Notebook: nanobody variants against the small ribosomal subunit protein bS6

The residue that sets this site apart is a glutamate, exposed on a helix with an arginine close by. Next to it runs a strand rich in leucine, so a binder here meets charge and grease side by side. The target is bS6 from Chloroflexota, a protein of the small ribosomal subunit, and the binder is a nanobody. Every structure and every binding outcome below is computed; none has been measured at the bench.

Target, bS6: MRNYELTVILTPTIAEEDIPQAMQKLQELVTKNGGTITDTQHWGRRRLSYPIEHHTEGNYVTMKLGLEPEKARDLETSLNIAEEYLRYLLLKVSD
Starting nanobody: QVQLVESGGGLVQPGRSLRLSCAASGYISLNADMAWYRQAPGKQRELVASILKGDRTDYADSVKGRFTISRDNGKNTVYLQMNSLKPEDTAVYYCNVPLANYWGQGTQVTVSS

Modelled complex:
Amino acid sequence: MRNYELTVILTPTIAEEDIPQAMQKLQELVTKNGGTITDTQHWGRRRLSYPIEHHTEGNYVTMKLGLEPEKARDLETSLNIAEEYLRYLLLKVSD
Amino acid sequence: QVQLVESGGGLVQPGRSLRLSCAASGYISLNADMAWYRQAPGKQRELVASILKGDRTDYADSVKGRFTISRDNGKNTVYLQMNSLKPEDTAVYYCNVPLANYWGQGTQVTVSS
């Protein structure tokens, strides 16, 4: 079990009232792939540094999680399939 | 722990070329969006070039046609080929992973007669 940080940009097409459900779905996806979530923060709708699929904004979510290293690519595969995540970035952080 | 390491900077004469490299070490998602920025003394850091998932590229107007960003397939090593260098290109060049706001230490490029 190592410490990771996951950043996800939710598509801005998700209505604000649906954000709690979208975050719950993201958390379930992480735990289903063997992650242990220690922190979740929703930073709100933020301007992107560059357009993604013609969107100039997105909802940023960061999570701190424990994950076995051999599960990291499986988690990314699951994230990559879903249409509601414009981008994700998984990286190992220092212990 | 992810580290970004830039290399390839130096002192060159106007009109010459340099190739910068940025290597990511540690675990990071493959084909992450990556960018080159530069900062000249007394100026704000500015975007120079970006390479996005799917290998889409974009450039600042001041470098279009002279600079080319590229990466190794399936890796998070990116390159900046800088041709026809001008004195106004003098700066510290930084590699960046925008989603994580991670930056390298920078590599100095000096273009002077």

Numbers run sequentially along each chain as shown. The glutamate is the target's E76, its arginine neighbour is R73, and the strand runs from R87 to K92. In the starting model, the binder's CDR1 lies along that strand and reaches the helix through Y27, while D33 pairs with the target's R87. CDR3 covers the strand's other side, with L99 on the target's I9 and L89. Each variant is compared with the parent, meaning the best design so far.

1. Variant S29G. S29 is in CDR1, beside the target's L89 and L90. It hydrogen-bonds to the target's E76, packs on L89, and holds L90 through both its side chain and a backbone pairing. Tagged S29G, the binder is predicted to bind the target less readily, so the parent stays. G29 keeps only the backbone pairing with L90, and neighbouring Y27 loses its contacts with the target's R73. Glycine has no side chain to bond or pack with, which probably accounts for the drop.

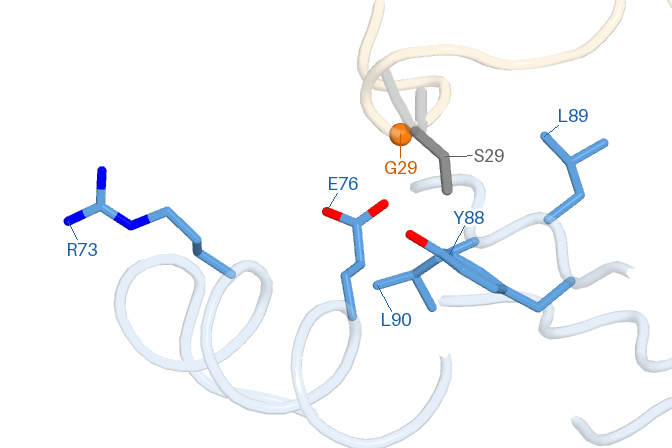
Close-up of S29G with the target's R73, E76, Y88, L89 and L90; the old side chain is gray, the new one orange and the target's residues blue. These views use one predicted model apiece and draw its polar contacts as dashes; the text goes by what most predictions agree on, which may be fewer bonds.

2. Variant Y27G. Y27, also in CDR1, packs on the target's Y4, A72, R73, E76 and L90, hydrogen-bonds to R73 and E76, and pairs backbone to backbone with K92. Set against the parent, the Y27G variant is predicted to be a much weaker binder, and it is dropped. The model no longer settles on a reliable placement, so there are no new contacts to read. The likely reason is that glycine removes the whole aromatic side chain from the helix side of the site.

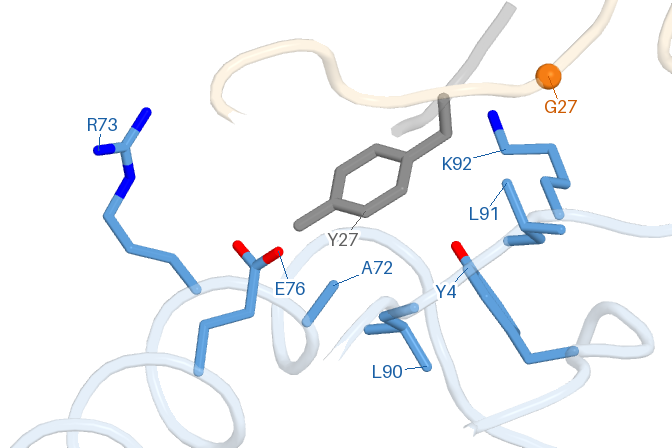
Close-up of Y27G with the target's Y4, A72, R73, E76, L90, L91 and K92.

3. Variant L30Y. L30 sits in CDR1 and packs on the target's R73. The variant's affinity is estimated to be close to the parent's, and the parent is kept. Y30 still packs on R73, and its backbone now hydrogen-bonds to the target's E76. In exchange, Y27 lets go of R73 and S29 loses its bond to E76. These gains and losses may roughly cancel.

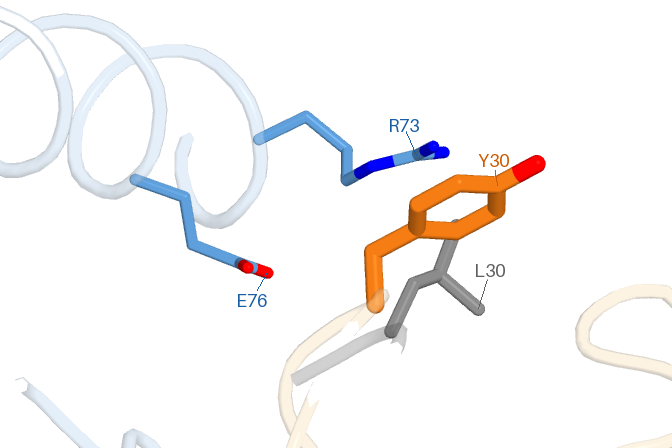
Close-up of L30Y with the target's R73 and E76.

4. Variant Y27R. The edit returns to Y27, whose ring packs across the target's Y4, A72 and L90 and whose hydrogen bonds reach R73 and E76. The predicted binding call for Y27R is a large loss, and the parent stays. R27 does form a salt bridge with the target's E76, but the packing and the backbone pairing with K92 are gone. One good charge pair seems not to repay the lost aromatic surface, and the target's R73 carries the same charge as the new side chain.

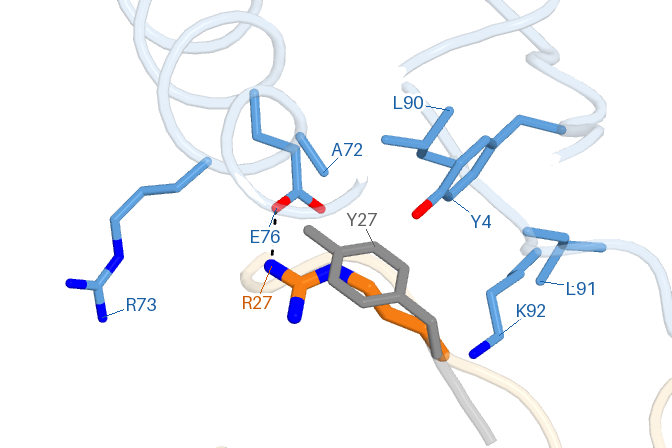
Close-up of Y27R with the target's Y4, A72, R73, E76, L90, L91 and K92.

5. Variant K53R. K53 is in CDR2, where it hydrogen-bonds to the target's N80 and packs on R87. Tagged K53R, the binder is predicted to bind about as before, so the parent is unchanged. R53 keeps the bond to N80 and still sits near R87, a residue of like charge. Swapping one positive side chain for another probably changes little here.

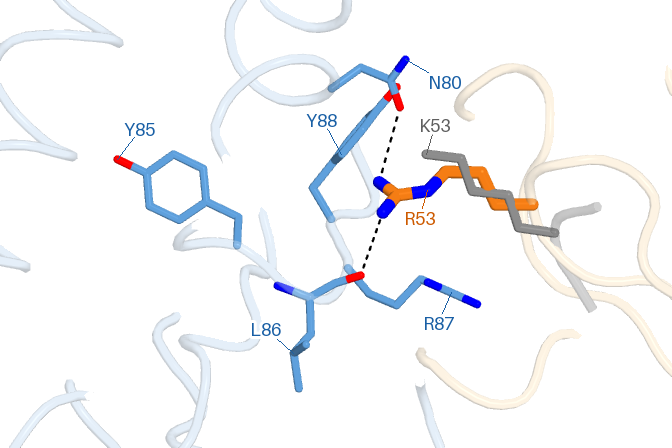
Close-up of K53R with the target's N80, Y85, L86, R87 and Y88.

6. Variant V97L. V97 opens the CDR3 contact by packing on the target's L89. Set against the parent, the V97L variant is predicted to be an equivalent binder, and it is not carried forward. L97 packs on L89 and also reaches L91, while Q1 gains a backbone hydrogen bond to the target's S94. Against that, I28 leaves L89 and S29 loses its bond to E76. Both side chains are nonpolar and suit the leucines, which fits the small effect.

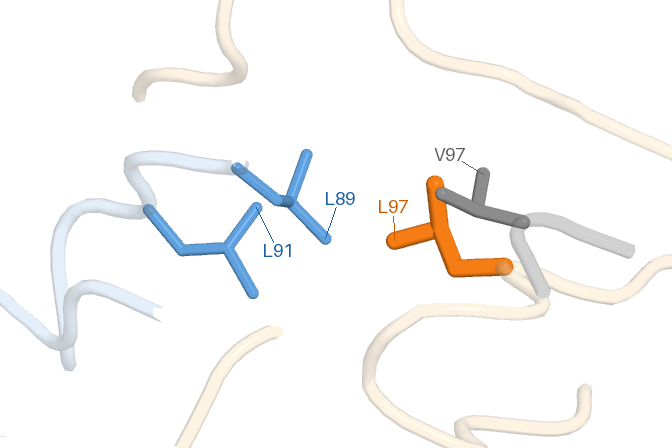
Close-up of V97L with the target's L89 and L91.

7. Variant L30H. This edit is at L30 again, which packs on the target's R73. The variant's affinity is estimated to be close to the parent's, and the parent stays. H30 packs on R73 and hydrogen-bonds to it, and its backbone bonds to E76. Y27 again gives up R73, and S29 gives up E76. The contacts seem to be shared out differently among CDR1 residues, with little net change.

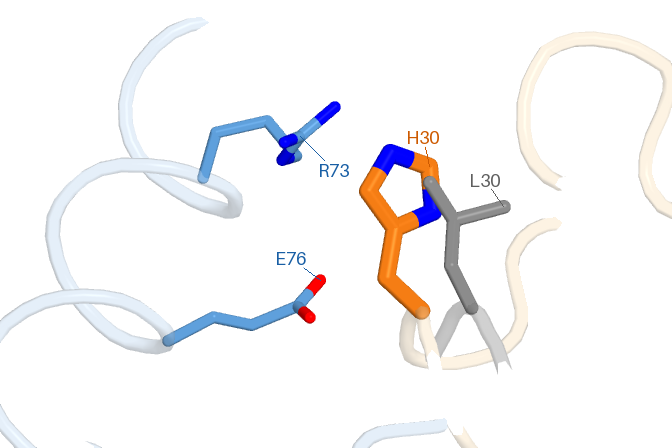
Close-up of L30H with the target's R73 and E76.

8. Variant L99K. L99, in CDR3, packs on the target's I9, R87, Y88 and L89. The predicted binding call for L99K is a large loss, and the edit is dropped. The model finds no dependable placement for the variant. A likely reason is that lysine brings a positive charge to a largely nonpolar patch that also holds the positive R87.

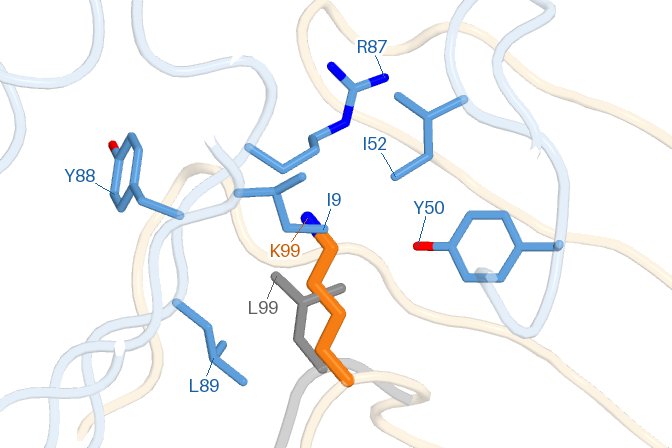
Close-up of L99K with the target's I9, Y50, I52, R87, Y88 and L89.

9. Variant P98R. P98 is in CDR3 and packs on the target's Y50. Tagged P98R, the binder is predicted to bind the target more readily, and this variant becomes the parent. R98 still packs on Y50. Elsewhere, the backbone of L30 gains a hydrogen bond to the target's E76, while I28 leaves L89 and S29 loses E76. The listed contacts do not fully explain the gain; a longer side chain lying against the tyrosine ring may contribute.

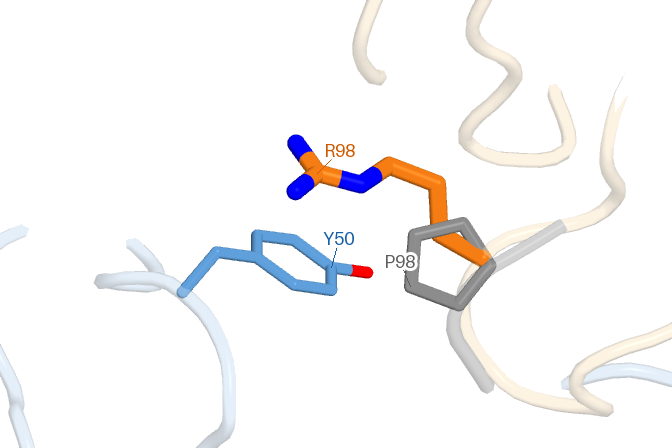
Close-up of P98R with the target's Y50.

10. Variant S29N/L99D. In the new parent, S29 packs on the target's L89 and bonds to L90 through side chain and backbone. L99 packs on I9, Y50, R87 and L89. Set against the parent, the S29N/L99D variant is predicted to be a much weaker binder, and the parent stays. No reliable placement remains at either position. An acid among nonpolar residues is a plausible cause, even with R87 nearby, but the edits came together and their shares cannot be separated.

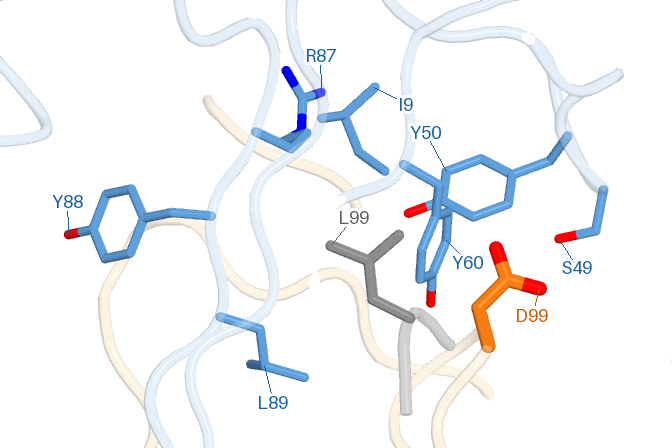
Close-up of L99D, laid onto the earlier design's pose, with the target's I9, S49, Y50, Y60, R87, Y88 and L89.

11. Variant D33S. D33, at the end of CDR1, forms a salt bridge with the target's R87, and hydrogen-bonds to and packs on Y50. The variant's affinity is estimated to be far lower than the parent's, and the edit is dropped. The modelled placement is no longer trustworthy. Serine is polar but uncharged, so it cannot replace the salt bridge, and that is the probable reason.

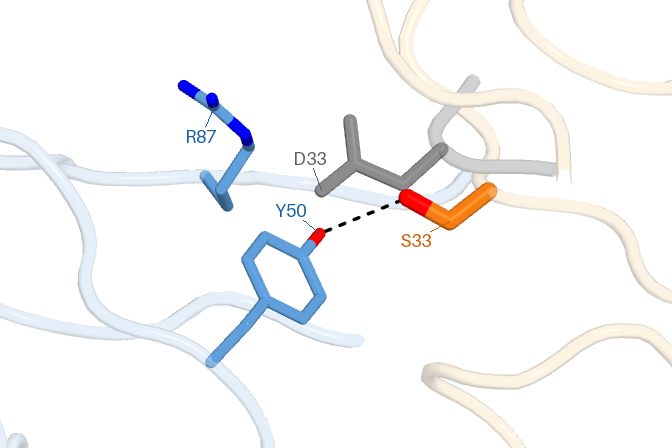
Close-up of D33S with the target's Y50 and R87.

12. Variant Y27H. Y27 still packs on the target's Y4, A72, R73, E76 and L90, with its hydrogen bonds to R73 and E76 and its backbone pairing with K92. The predicted binding call for Y27H is a loss, and the parent stays. H27 keeps the hydrogen bonds and the backbone pairing, and packs on Y4, R73, L90 and K92, but no longer on A72 or E76. V2 also loses a backbone pairing with K92. Histidine's ring is smaller and more polar than tyrosine's, so it may fill this spot less well.

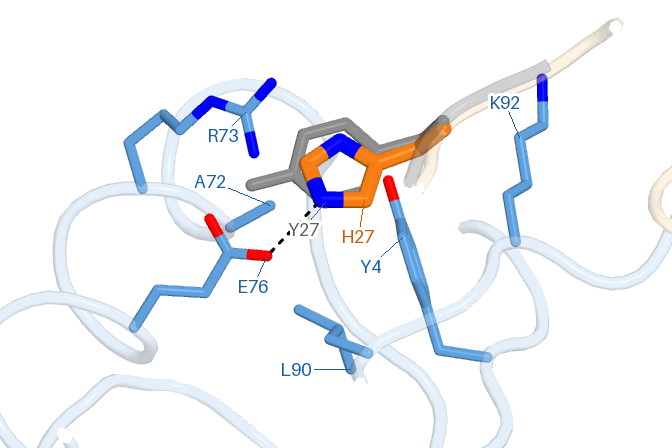
Close-up of Y27H with the target's Y4, A72, R73, E76, L90 and K92.

13. Variant A100F. A100, in CDR3, makes only slight contact with the target's L89 and L91. Tagged A100F, the binder is predicted to bind the target more readily, and the variant becomes the parent. F100 packs on the target's T7, I9, Y60, R87, Y88 and L89. There are small shifts nearby: I28 returns to L89, while L99 leaves it. A large aromatic side chain covering a mostly nonpolar surface is the likely source of the gain.

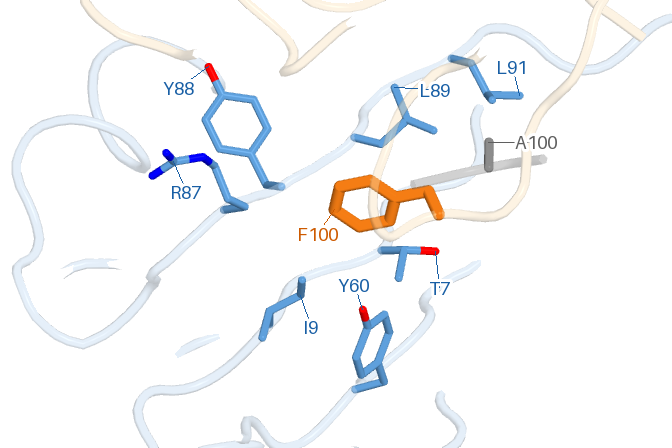
Close-up of A100F with the target's T7, I9, Y60, R87, Y88, L89 and L91.

14. Variant I28M/A32K. Both positions are in CDR1. I28 packs on the target's L89, and A32 has no steady contact with the target. Set against the parent, the I28M/A32K variant is predicted to be a stronger binder, and it becomes the parent. M28 packs on L89 and L91. K32 forms a salt bridge with the target's E76 and packs on Y88 and L89. Y27 loses R73 but packs on E76 again. The new charge pair is an appealing explanation, yet the edits were not tried apart.

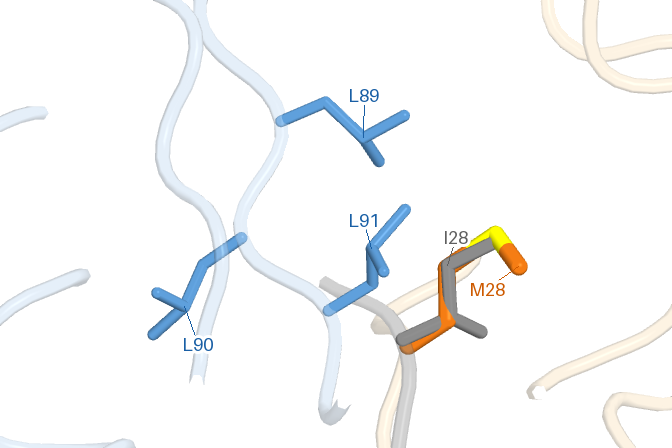
Close-up of I28M with the target's L89, L90 and L91.

15. Variant Y27M/L52F. In this parent, Y27 packs on the target's Y4, A72, E76 and L90, bonds to E76, and pairs with the backbone of K92. L52, in CDR2, packs on Y50. The variant's affinity is estimated to be far lower than the parent's, and the parent stays. M27 packs only on L89, while F52 still packs on Y50. Q1 and G26 now pair with the backbone of K92. Methionine has neither the ring nor the hydroxyl of tyrosine, which may matter most, though L52F was not tested alone.

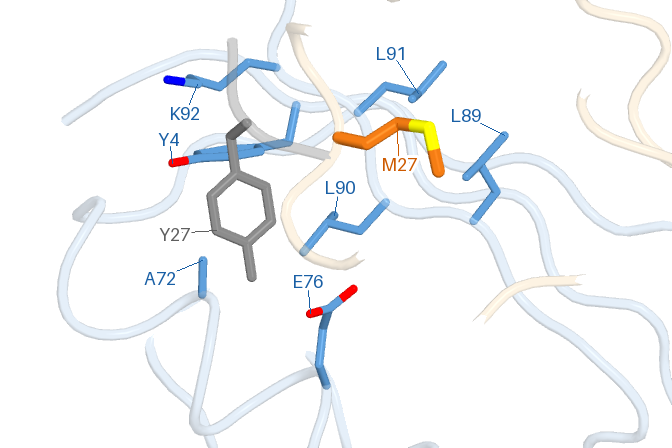
Close-up of Y27M with the target's Y4, A72, E76, L89, L90, L91 and K92.

16. Variant L99R. L99 now packs on the target's I9, L48, Y50, I52 and R87, and its backbone hydrogen-bonds to Y60. The predicted binding call for L99R is a large loss, and the edit is dropped. R99 keeps the backbone bond to Y60, still packs on I9, L48, Y50 and I52, and adds a side-chain hydrogen bond to the backbone of Y50. The contacts alone therefore do not explain the size of the drop. A cost for placing charge among nonpolar residues, near the like-charged R87, would fit.

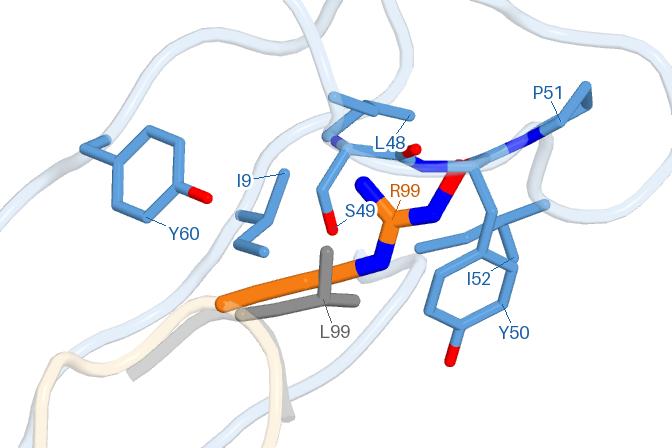
Close-up of L99R with the target's I9, L48, S49, Y50, P51, I52 and Y60.

The best design overall is the parent left standing, which carries P98R, A100F, I28M and A32K. It is predicted to bind far better than the starting nanobody.

Best design: QVQLVESGGGLVQPGRSLRLSCAASGYMSLNKDMAWYRQAPGKQRELVASILKGDRTDYADSVKGRFTISRDNGKNTVYLQMNSLKPEDTAVYYCNVRLFNYWGQGTQVTVSS

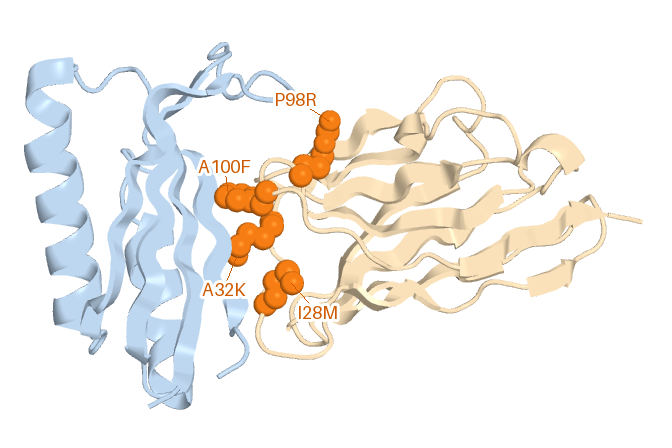
The whole final complex, with the target pale blue, the binder pale orange, and the side chains that differ from the start shown as orange spheres.

What this target wants from a binder, as far as the predictions go, is a greasy CDR3 and well-placed charge in CDR1. At position 27 they favor tyrosine, which both packs and hydrogen-bonds beside the target's E76 and L90; glycine, arginine and histidine all fall short, as does methionine when paired with L52F. At 99 they favor leucine against I9, Y50 and I52. Lysine and arginine there are costly, and aspartate fails alongside S29N. At 33 an acid facing R87 looks important, since serine loses heavily. At 29 serine is favored over glycine, but its bond to E76 comes and goes without harm in other variants, so that bond is unlikely to be the whole story.

At 100 the predictions favor a large aromatic side chain over alanine, and at 98 arginine over proline, for reasons less clear. Lysine at 32, facing E76, came with methionine at 28, so the pair is favored without saying which matters more. Positions 30, 53 and 97 tolerate the swaps tried, which makes them reasonable places to adjust other properties. The main things to avoid are charge at 99, and giving up the ring at 27 or the acid at 33.